# Design review: a minibinder against a Burkholderiaceae lysozyme

A tryptophan on a helix marks this site on the target, a lysozyme from Burkholderiaceae. A second tryptophan, two lysines and a polar loop accompany it.

Target sequence: MGNSNGNNPANVQAFLDMISMSEGTYGQGDNGYNVVVGGSLFDNGYVDHPRIVVQTQYGRSDAAGRYQIMAAAPGIQTNTWDWISAKLGLTDFSPASQDAVAIYILQWKGAYTDVLNGNIQSAIAKVAGQWASLPGSPYGQNTNNLDAVLGWYQGAGGAIA

Starting 86-residue minibinder: SDEGLSPTQKFRKAAREVLKEIAASGGGDEKLSAEEMLEAVRERFRRLYPDSDLSAVSDAAAANIVEEVAKQYDVKLDGLADLLNQ

Predicted structure:
Amino acid sequence: MGNSNGNNPANVQAFLDMISMSEGTYGQGDNGYNVVVGGSLFDNGYVDHPRIVVQTQYGRSDAAGRYQIMAAAPGIQTNTWDWISAKLGLTDFSPASQDAVAIYILQWKGAYTDVLNGNIQSAIAKVAGQWASLPGSPYGQNTNNLDAVLGWYQGAGGAIA
Amino acid sequence: SDEGLSPTQKFRKAAREVLKEIAASGGGDEKLSAEEMLEAVRERFRRLYPDSDLSAVSDAAAANIVEEVAKQYDVKLDGLADLLNQ
């Protein structure tokens, strides 16, 4: 499964699984894809981001899906889903669309090649600004321990260089 | 309503206003300083939210917000990598 020589696509799936574990969605509902921030589930046939606003200890959030990406529901200033899905030409919030947006973020942040090559600590550092639960996230929220997330990544089949 | 927004959310709103205006004016075709852009967003924050504590938005958080909003509006910023590594 794992491959210590560069360009390992299995690493990408393991990294996405690790993000899901870090965000608390892994294995919940439809493998995390139908999870609303706070842990409830949505059921709209994945036609669109559900845009359900929840008051959290860190403010209002409409984070949803496996990777907990926010859209611009009323009162929400983070619109990551909306602008990335538009750039990619995505027309739904299906699991495939959710994965595509997460992968775009890895590419945009320069982490995608790091993941393919097994440079996972570097990849995490580069995307910590997108996922507040990751170690190194700058937003002052509770974060997961680096050794723990690396273990989750490896447990999901990812190779570390 | 902006009531109930955290300082980070307010900062993001200020960033969206500034960078949307820059993109609309054609300024995204020129090399802009990330440091100058960060200060422009801070000034907009102070104007929009004079009673909010800008120091609650760390330099790292501010840099990451500006990076995303600039990416959204296709505004290229010089020195952004240096700000993100501080």
């Amino acid at each position: 499964m794992g491959n210590s020589n560069g360009n390992n696509p299995a690493n990408v799936q393991a990294f996405l699984d690790m993000i899901s574990m870090s965000e608390g969605t892994y294995g919940q509902g439809d493998n995390g894809y139908n999870v609303v921030v706070g842990g409830s589930l949505f059921d709209n046939g994945y036609v669109d981001h559900p845009r359900i606003v929840v008051q959290t200890q860190y403010g209002r959030s409409d984070a949803a899906g496996r990777y907990q990406i926010m859209a611009a529901a009323p009162g929400i200033q983070t619109n990551t889903w909306d602008w990335i899905s538009a750039k990619l030409g995505l027309t739904d919030f299906s699991p495939a669309s959710q994965d595509a947006v997460a992968i775009y973020i890895l590419q945009w942040k320069g982490a995608y090649t790091d993941v393919l090559n097994g440079n996972i600590q570097s990849a995490i550092a580069k995307v910590a600004g997108q996922w507040a639960s990751l170690p190194g996230s700058p937003y002052g929220q509770n974060t997961n321990n680096l050794d723990a997330v690396l273990g989750w990544y490896q447990g999901a089949g990812g190779a570390i260089a | 309503s902006d009531e109930g927004l955290s300082p980070t959310q307010k900062f993001r709103k200020a960033a969206r206003e500034v960078l949307k205006e820059i993109a609309a004016s054609g300024g995204g075709d020129e090399k802009l300083s990330a440091e100058e852009m960060l200060e422009a967003v801070r000034e907009r924050f102070r104007r929009l939210y004079p009673d909010s504590d800008l120091s609650a938005v760390s330099d790292a958080a501010a840099a990451n917000i500006v990076e995303e909003v600039a990416k959204q509006y296709d505004v290229k910023l010089d020195g952004l990598a240096d700000l993100l590594n501080q």

All structures and binding outcomes here are computed, not measured. Each step modifies the running best, and its substitutions are carried forward only where stated.

## 1. Aspartate 74 to tyrosine

The binder's Asp74, in a loop, forms a salt bridge with target Lys87. Tyrosine is predicted to destabilize the complex greatly. No reliable pose emerges, possibly because a neutral ring cannot replace the charge pair.

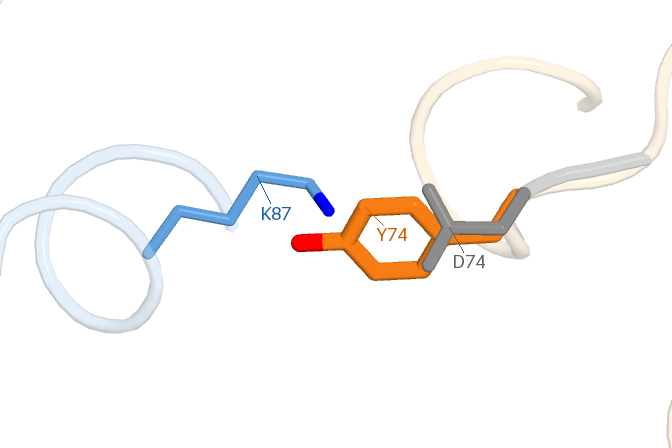
Aspartate 74 to tyrosine is overlaid on the earlier pose, with the old side chain gray, the new one orange and target Lys87 blue. Throughout, dashed lines are the polar contacts of just the one model drawn; the discussion ignores those that don't recur across predictions.

## 2. Alanine 60 to glycine, glutamate 68 to asparagine

In binder helix 3, Ala60 grazes target Pro138, while Glu68 hydrogen-bonds to target Thr80 and Trp83 and rests against Trp83 and Trp108. The variant is a far poorer predicted binder. Its placement is uncertain: glycine may loosen the helix, or asparagine may fall short of glutamate's partners.

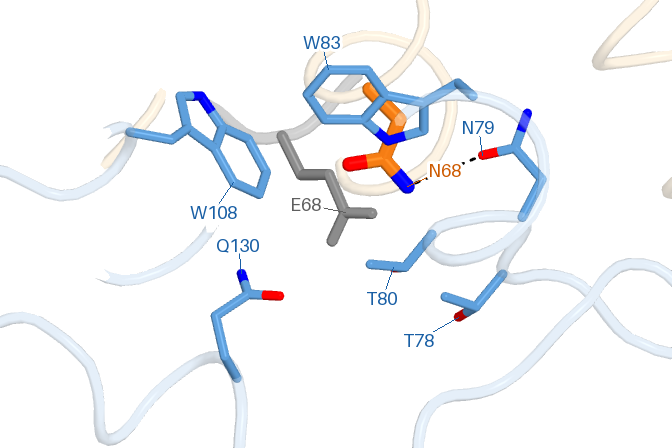
Glutamate 68 to asparagine appears near target Thr80, Trp83 and Trp108.

## 3. Glutamate 3 to threonine, glutamate 67 to tryptophan

The binder's loop residue Glu3 brushes target Arg60, and its Glu67, in helix 3, lies against target Trp108 and pairs with Lys109. Together the substitutions are predicted to destabilize the complex severely. The model finds no convincing arrangement, perhaps because the salt bridge is gone, though neither change is isolated.

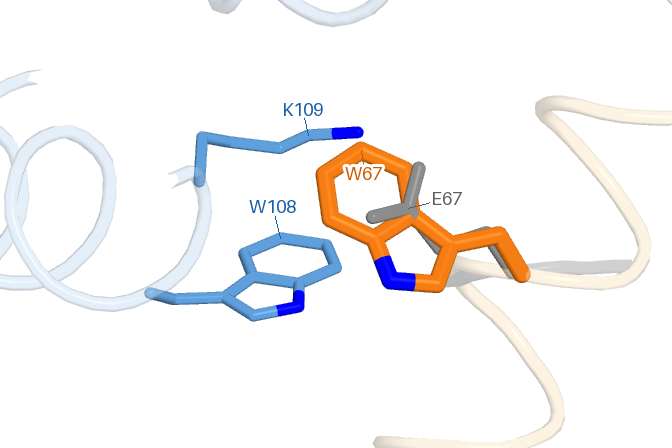
Glutamate 67 to tryptophan is overlaid on the earlier pose beside target Trp108 and Lys109.

## 4. Alanine 60 to glutamate

Binder Ala60 makes only glancing contact with target Pro138. Glutamate gives a much poorer predicted binder, with no dependable pose. There may be little room for a long, charged side chain beside this target loop.

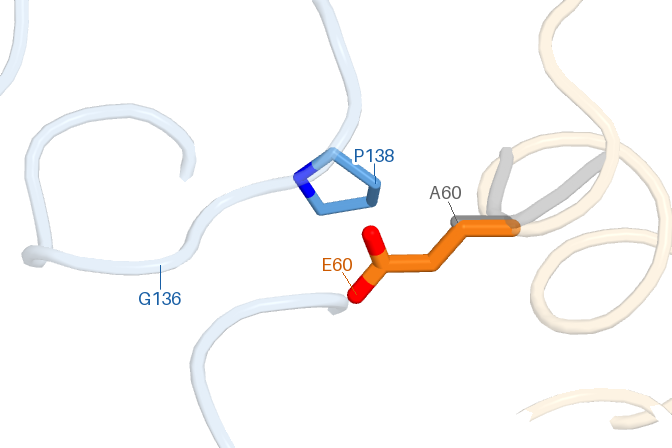
Alanine 60 to glutamate is overlaid on the earlier pose near target Gly136 and Pro138.

## 5. Lysine 13 to arginine, aspartate 74 to histidine

Lys13, in binder helix 1, leans on target Gln77, and binder Asp74 pairs with target Lys87. A large destabilization is predicted, and the new contacts cannot be trusted. Since arginine keeps its position's charge, losing the aspartate is the likelier cause, but the effects are not separated.

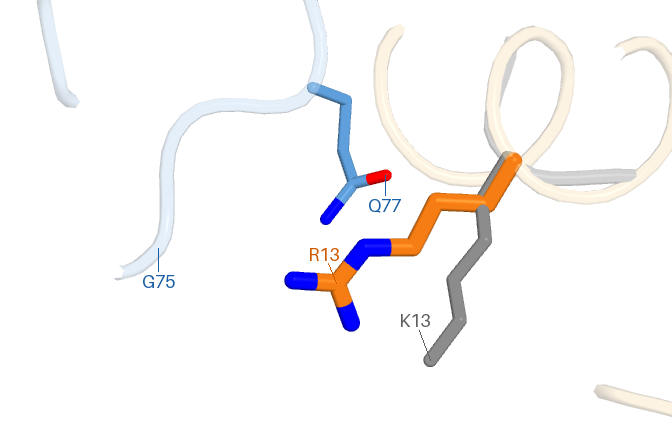
Lysine 13 to arginine is overlaid on the earlier pose by target Gly75 and Gln77.

## 6. Glutamate 68 to tyrosine

Binder Glu68 hydrogen-bonds to target Thr80 and Trp83. With tyrosine, the design is a far poorer predicted binder and lacks a clear pose. Despite the aromatic surroundings, this spot seems to need a carboxylate to accept hydrogen bonds.

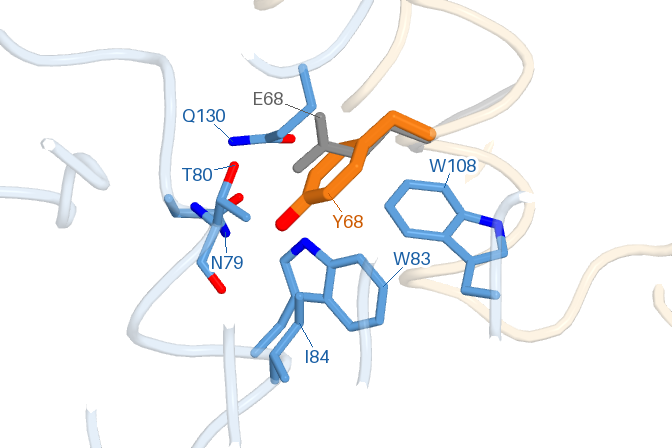
Glutamate 68 to tyrosine is overlaid on the earlier pose among target Thr80, Trp83 and Trp108.

## 7. Arginine 12 to tryptophan, alanine 61 to glutamine

Arg12, in binder helix 1, lies along target Gln77 and hydrogen-bonds to Thr78; Ala61, in binder helix 3, meets target Tyr139. The pair is predicted to destabilize the complex greatly. No reliable pose remains, and either larger side chain could be crowding the interface.

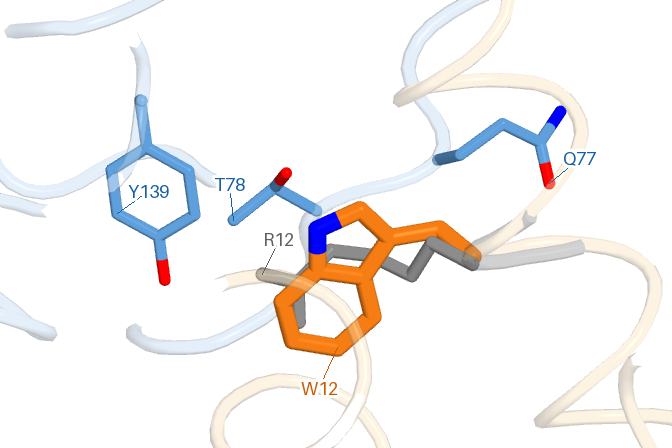
Arginine 12 to tryptophan is overlaid on the earlier pose near target Gln77, Thr78 and Tyr139.

## 8. Glutamate 67 to serine, glutamate 68 to aspartate

Binder Glu67 pairs with target Lys109, while its neighbor reaches target Thr80 and Trp83. Shortening both yields a much poorer predicted binder that cannot be placed with confidence. Serine gives up a charge, and aspartate, though still acidic, may lack the necessary reach.

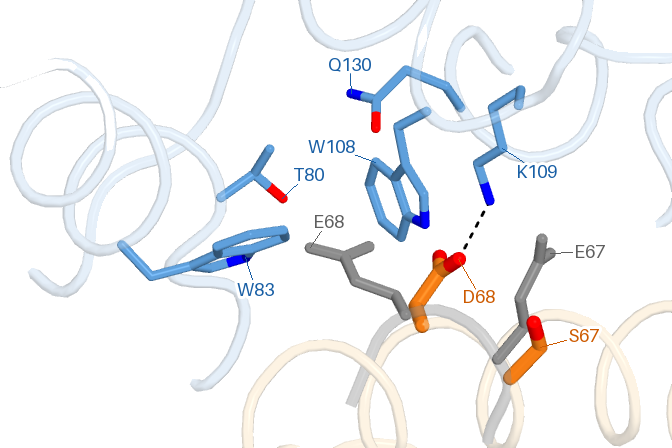
Glutamate 67 to serine and glutamate 68 to aspartate appear with target Thr80, Trp83, Trp108 and Lys109.

## 9. Glycine 27 to glutamate

Gly27 sits in a binder loop without lasting target contact. Glutamate is predicted to stabilize the complex greatly, and this variant becomes the running best. Glu27 has no consistent target partner either, but binder Gln9 gains hydrogen bonds to target Thr78 and to the backbones of Gln77 and Thr78. The contacts do not explain the link; an effect on the binder's fold is possible.

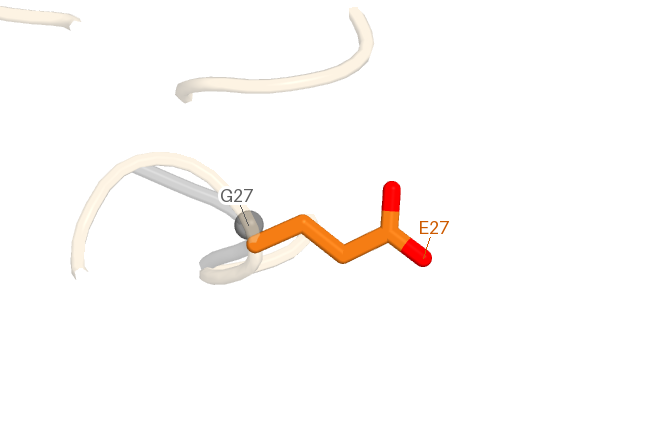
Glycine 27 to glutamate is shown with no target residue near enough to draw.

## 10. Glutamate 3 to aspartate, arginine 12 to phenylalanine

Binder Glu3 now has no persistent target contact, while Arg12 still touches target Gln77 and hydrogen-bonds to Thr78. Predicted binding is essentially unchanged. The backbone of binder Asp3 hydrogen-bonds to target Arg60, and Phe12 keeps arginine's packing without its hydrogen bond. These changes may cancel, or both may be minor.

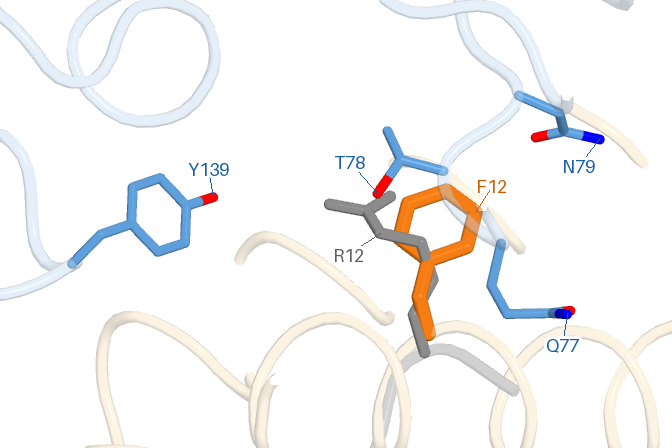
Arginine 12 to phenylalanine appears beside target Gln77, Thr78, Asn79 and Tyr139.

## 11. Lysine 13 to aspartate

Binder Lys13 rests against target Gln77. Reversing its charge is predicted to destabilize the complex sharply. Asp13 still touches Gln77, but binder Gln9 loses the hydrogen bonds gained in step 9 and returns to the backbone of target Arg60. The short acid may shift helix 1 along the target loop.

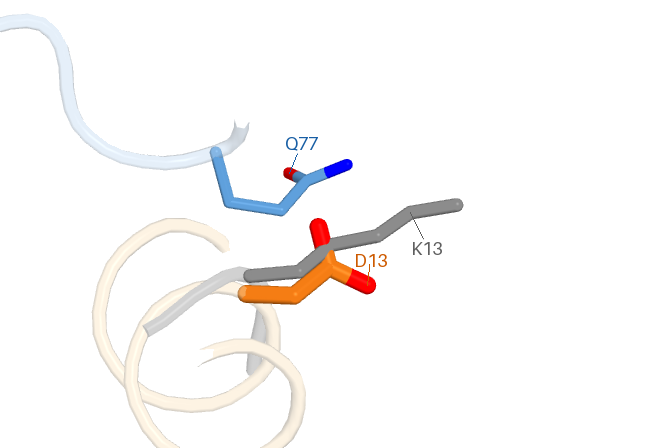
Lysine 13 to aspartate is shown with target Gln77.

## 12. Arginine 12 to phenylalanine

Binder Arg12, which contacts target Gln77 and Thr78, now changes alone. The result is an equivalent predicted binder. Phe12 covers both residues, and binder Arg16 gains contact with target Asn79. Arginine's hydrogen bond thus looks dispensable, and step 7 may reflect tryptophan's extra bulk or the substitution at 61.

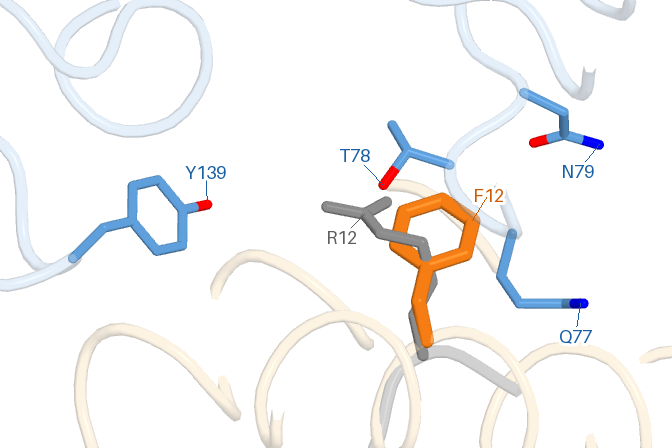
Arginine 12 to phenylalanine is shown against target Gln77, Thr78 and Asn79.

## 13. Glutamate 68 to alanine

In the running best, Glu68 hydrogen-bonds to target Thr80, Trp83 and Gln130 and touches Trp108. Alanine makes a far poorer predicted binder, with no trustworthy pose. Alongside the asparagine, tyrosine and aspartate variants, this suggests that both length and a carboxylate matter.

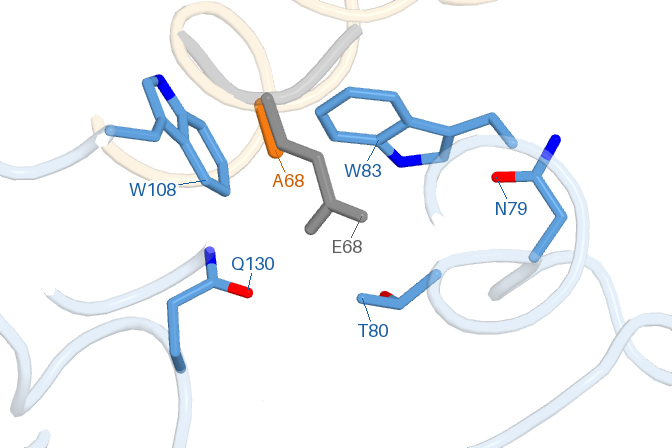
Glutamate 68 to alanine is overlaid on the earlier pose among target Thr80, Trp83, Trp108 and Gln130.

## 14. Glutamate 67 to aspartate, lysine 71 to histidine

In binder helix 3, Glu67 touches target Trp108 and pairs with Lys109, while Lys71 lies across target Trp83 and Trp108. The substitutions are predicted to stabilize the complex, and both enter the running best. Asp67 keeps the salt bridge, and His71 retains both tryptophans while adding packing and a hydrogen bond with target Tyr104. Binder Thr8 loses contact with target Tyr139. Histidine's polar ring plausibly suits this aromatic patch, although neither substitution is tested alone.

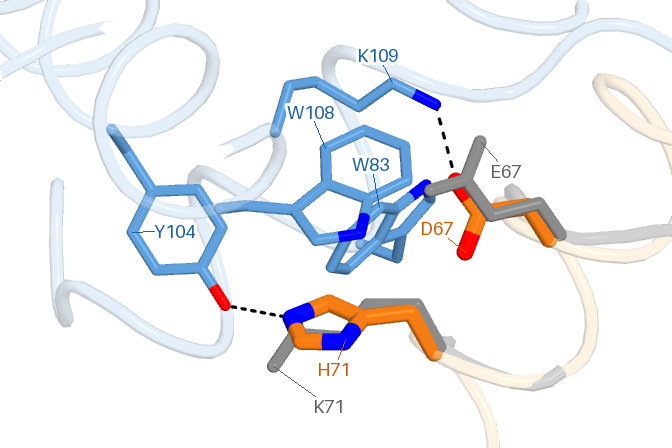
Glutamate 67 to aspartate and lysine 71 to histidine appear with target Trp83, Tyr104, Trp108 and Lys109.

## 15. Leucine 5 to arginine, histidine 71 to tyrosine

The binder's loop residue Leu5 touches target Gln77, and its His71 hydrogen-bonds to target Tyr104. This variant is a poorer predicted binder. Arg5 only skims target Arg60, while Tyr71 keeps the aromatic contacts but drops the hydrogen bond. Either lost interaction could be responsible.

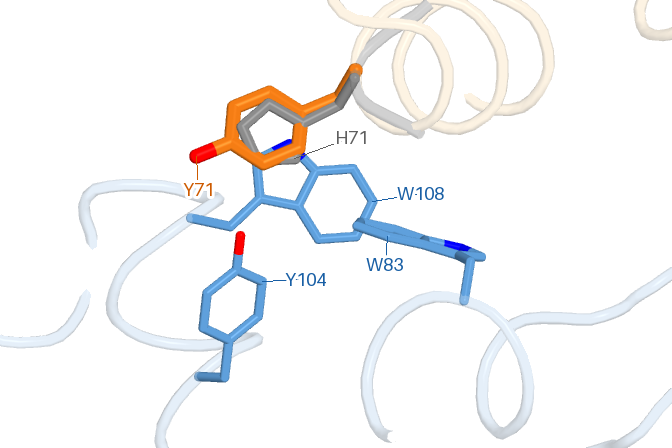
Histidine 71 to tyrosine is shown among target Trp83, Tyr104 and Trp108.

## 16. Glutamine 72 to valine, aspartate 74 to asparagine

Gln72, in binder helix 3, hydrogen-bonds to target Asn79 and touches Trp83; binder Asp74 pairs with target Lys87. The combination is predicted to destabilize the complex greatly. Val72 keeps only the Trp83 contact, and Asn74 has no steady partner. Binder Gln9 loses its hold on the target backbone, although binder Thr8 regains target Tyr139 and binder Asn64 hydrogen-bonds to target Lys109. The missing charge fits steps 1 and 5, but valine may also contribute.

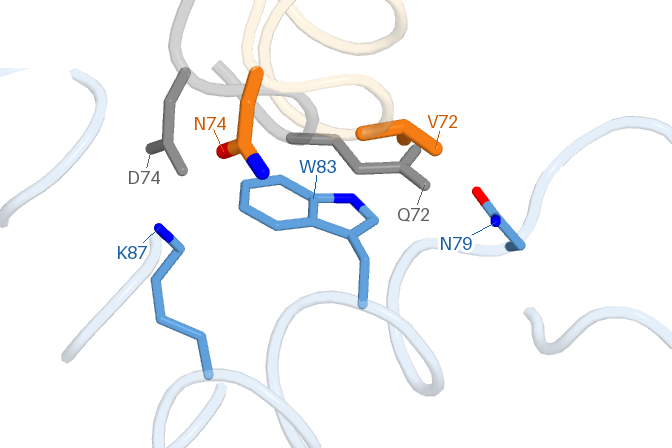
Glutamine 72 to valine and aspartate 74 to asparagine appear with target Asn79, Trp83 and Lys87.

## The final design

The best design comes from step 14 and carries glycine 27 to glutamate, glutamate 67 to aspartate and lysine 71 to histidine. It is a far better predicted binder than the start, with a confidently modelled interface.

Final sequence: SDEGLSPTQKFRKAAREVLKEIAASGEGDEKLSAEEMLEAVRERFRRLYPDSDLSAVSDAAAANIVDEVAHQYDVKLDGLADLLNQ

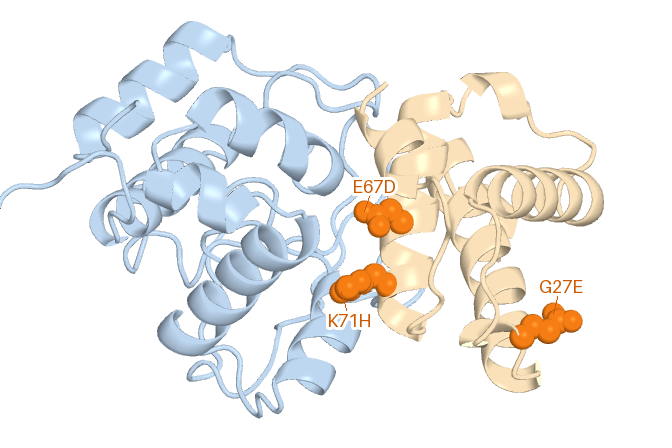
The final complex shows the target in pale blue, the binder in pale orange and the substituted side chains as orange spheres.

## What this target wants

The predictions favor glutamate at binder position 68, reaching target Thr80 and Trp83, flanked by acids at 67 and 74 that pair with target Lys109 and Lys87. Histidine at 71, together with aspartate at 67, suits the target's aromatic patch.

Along the target's Gln77 loop, they favor a hydrogen-bonding glutamine at binder position 9, lysine over aspartate at 13, and either arginine or phenylalanine at 12. Away from the interface, glutamate is preferred to glycine at 27, for uncertain reasons.

The predictions argue against replacing binder Glu68, removing either flanking negative charge, or putting a long acid at position 60. Enlarging Ala61 or replacing Leu5 or Gln72 in the binder also looks risky, though that evidence comes only from paired substitutions.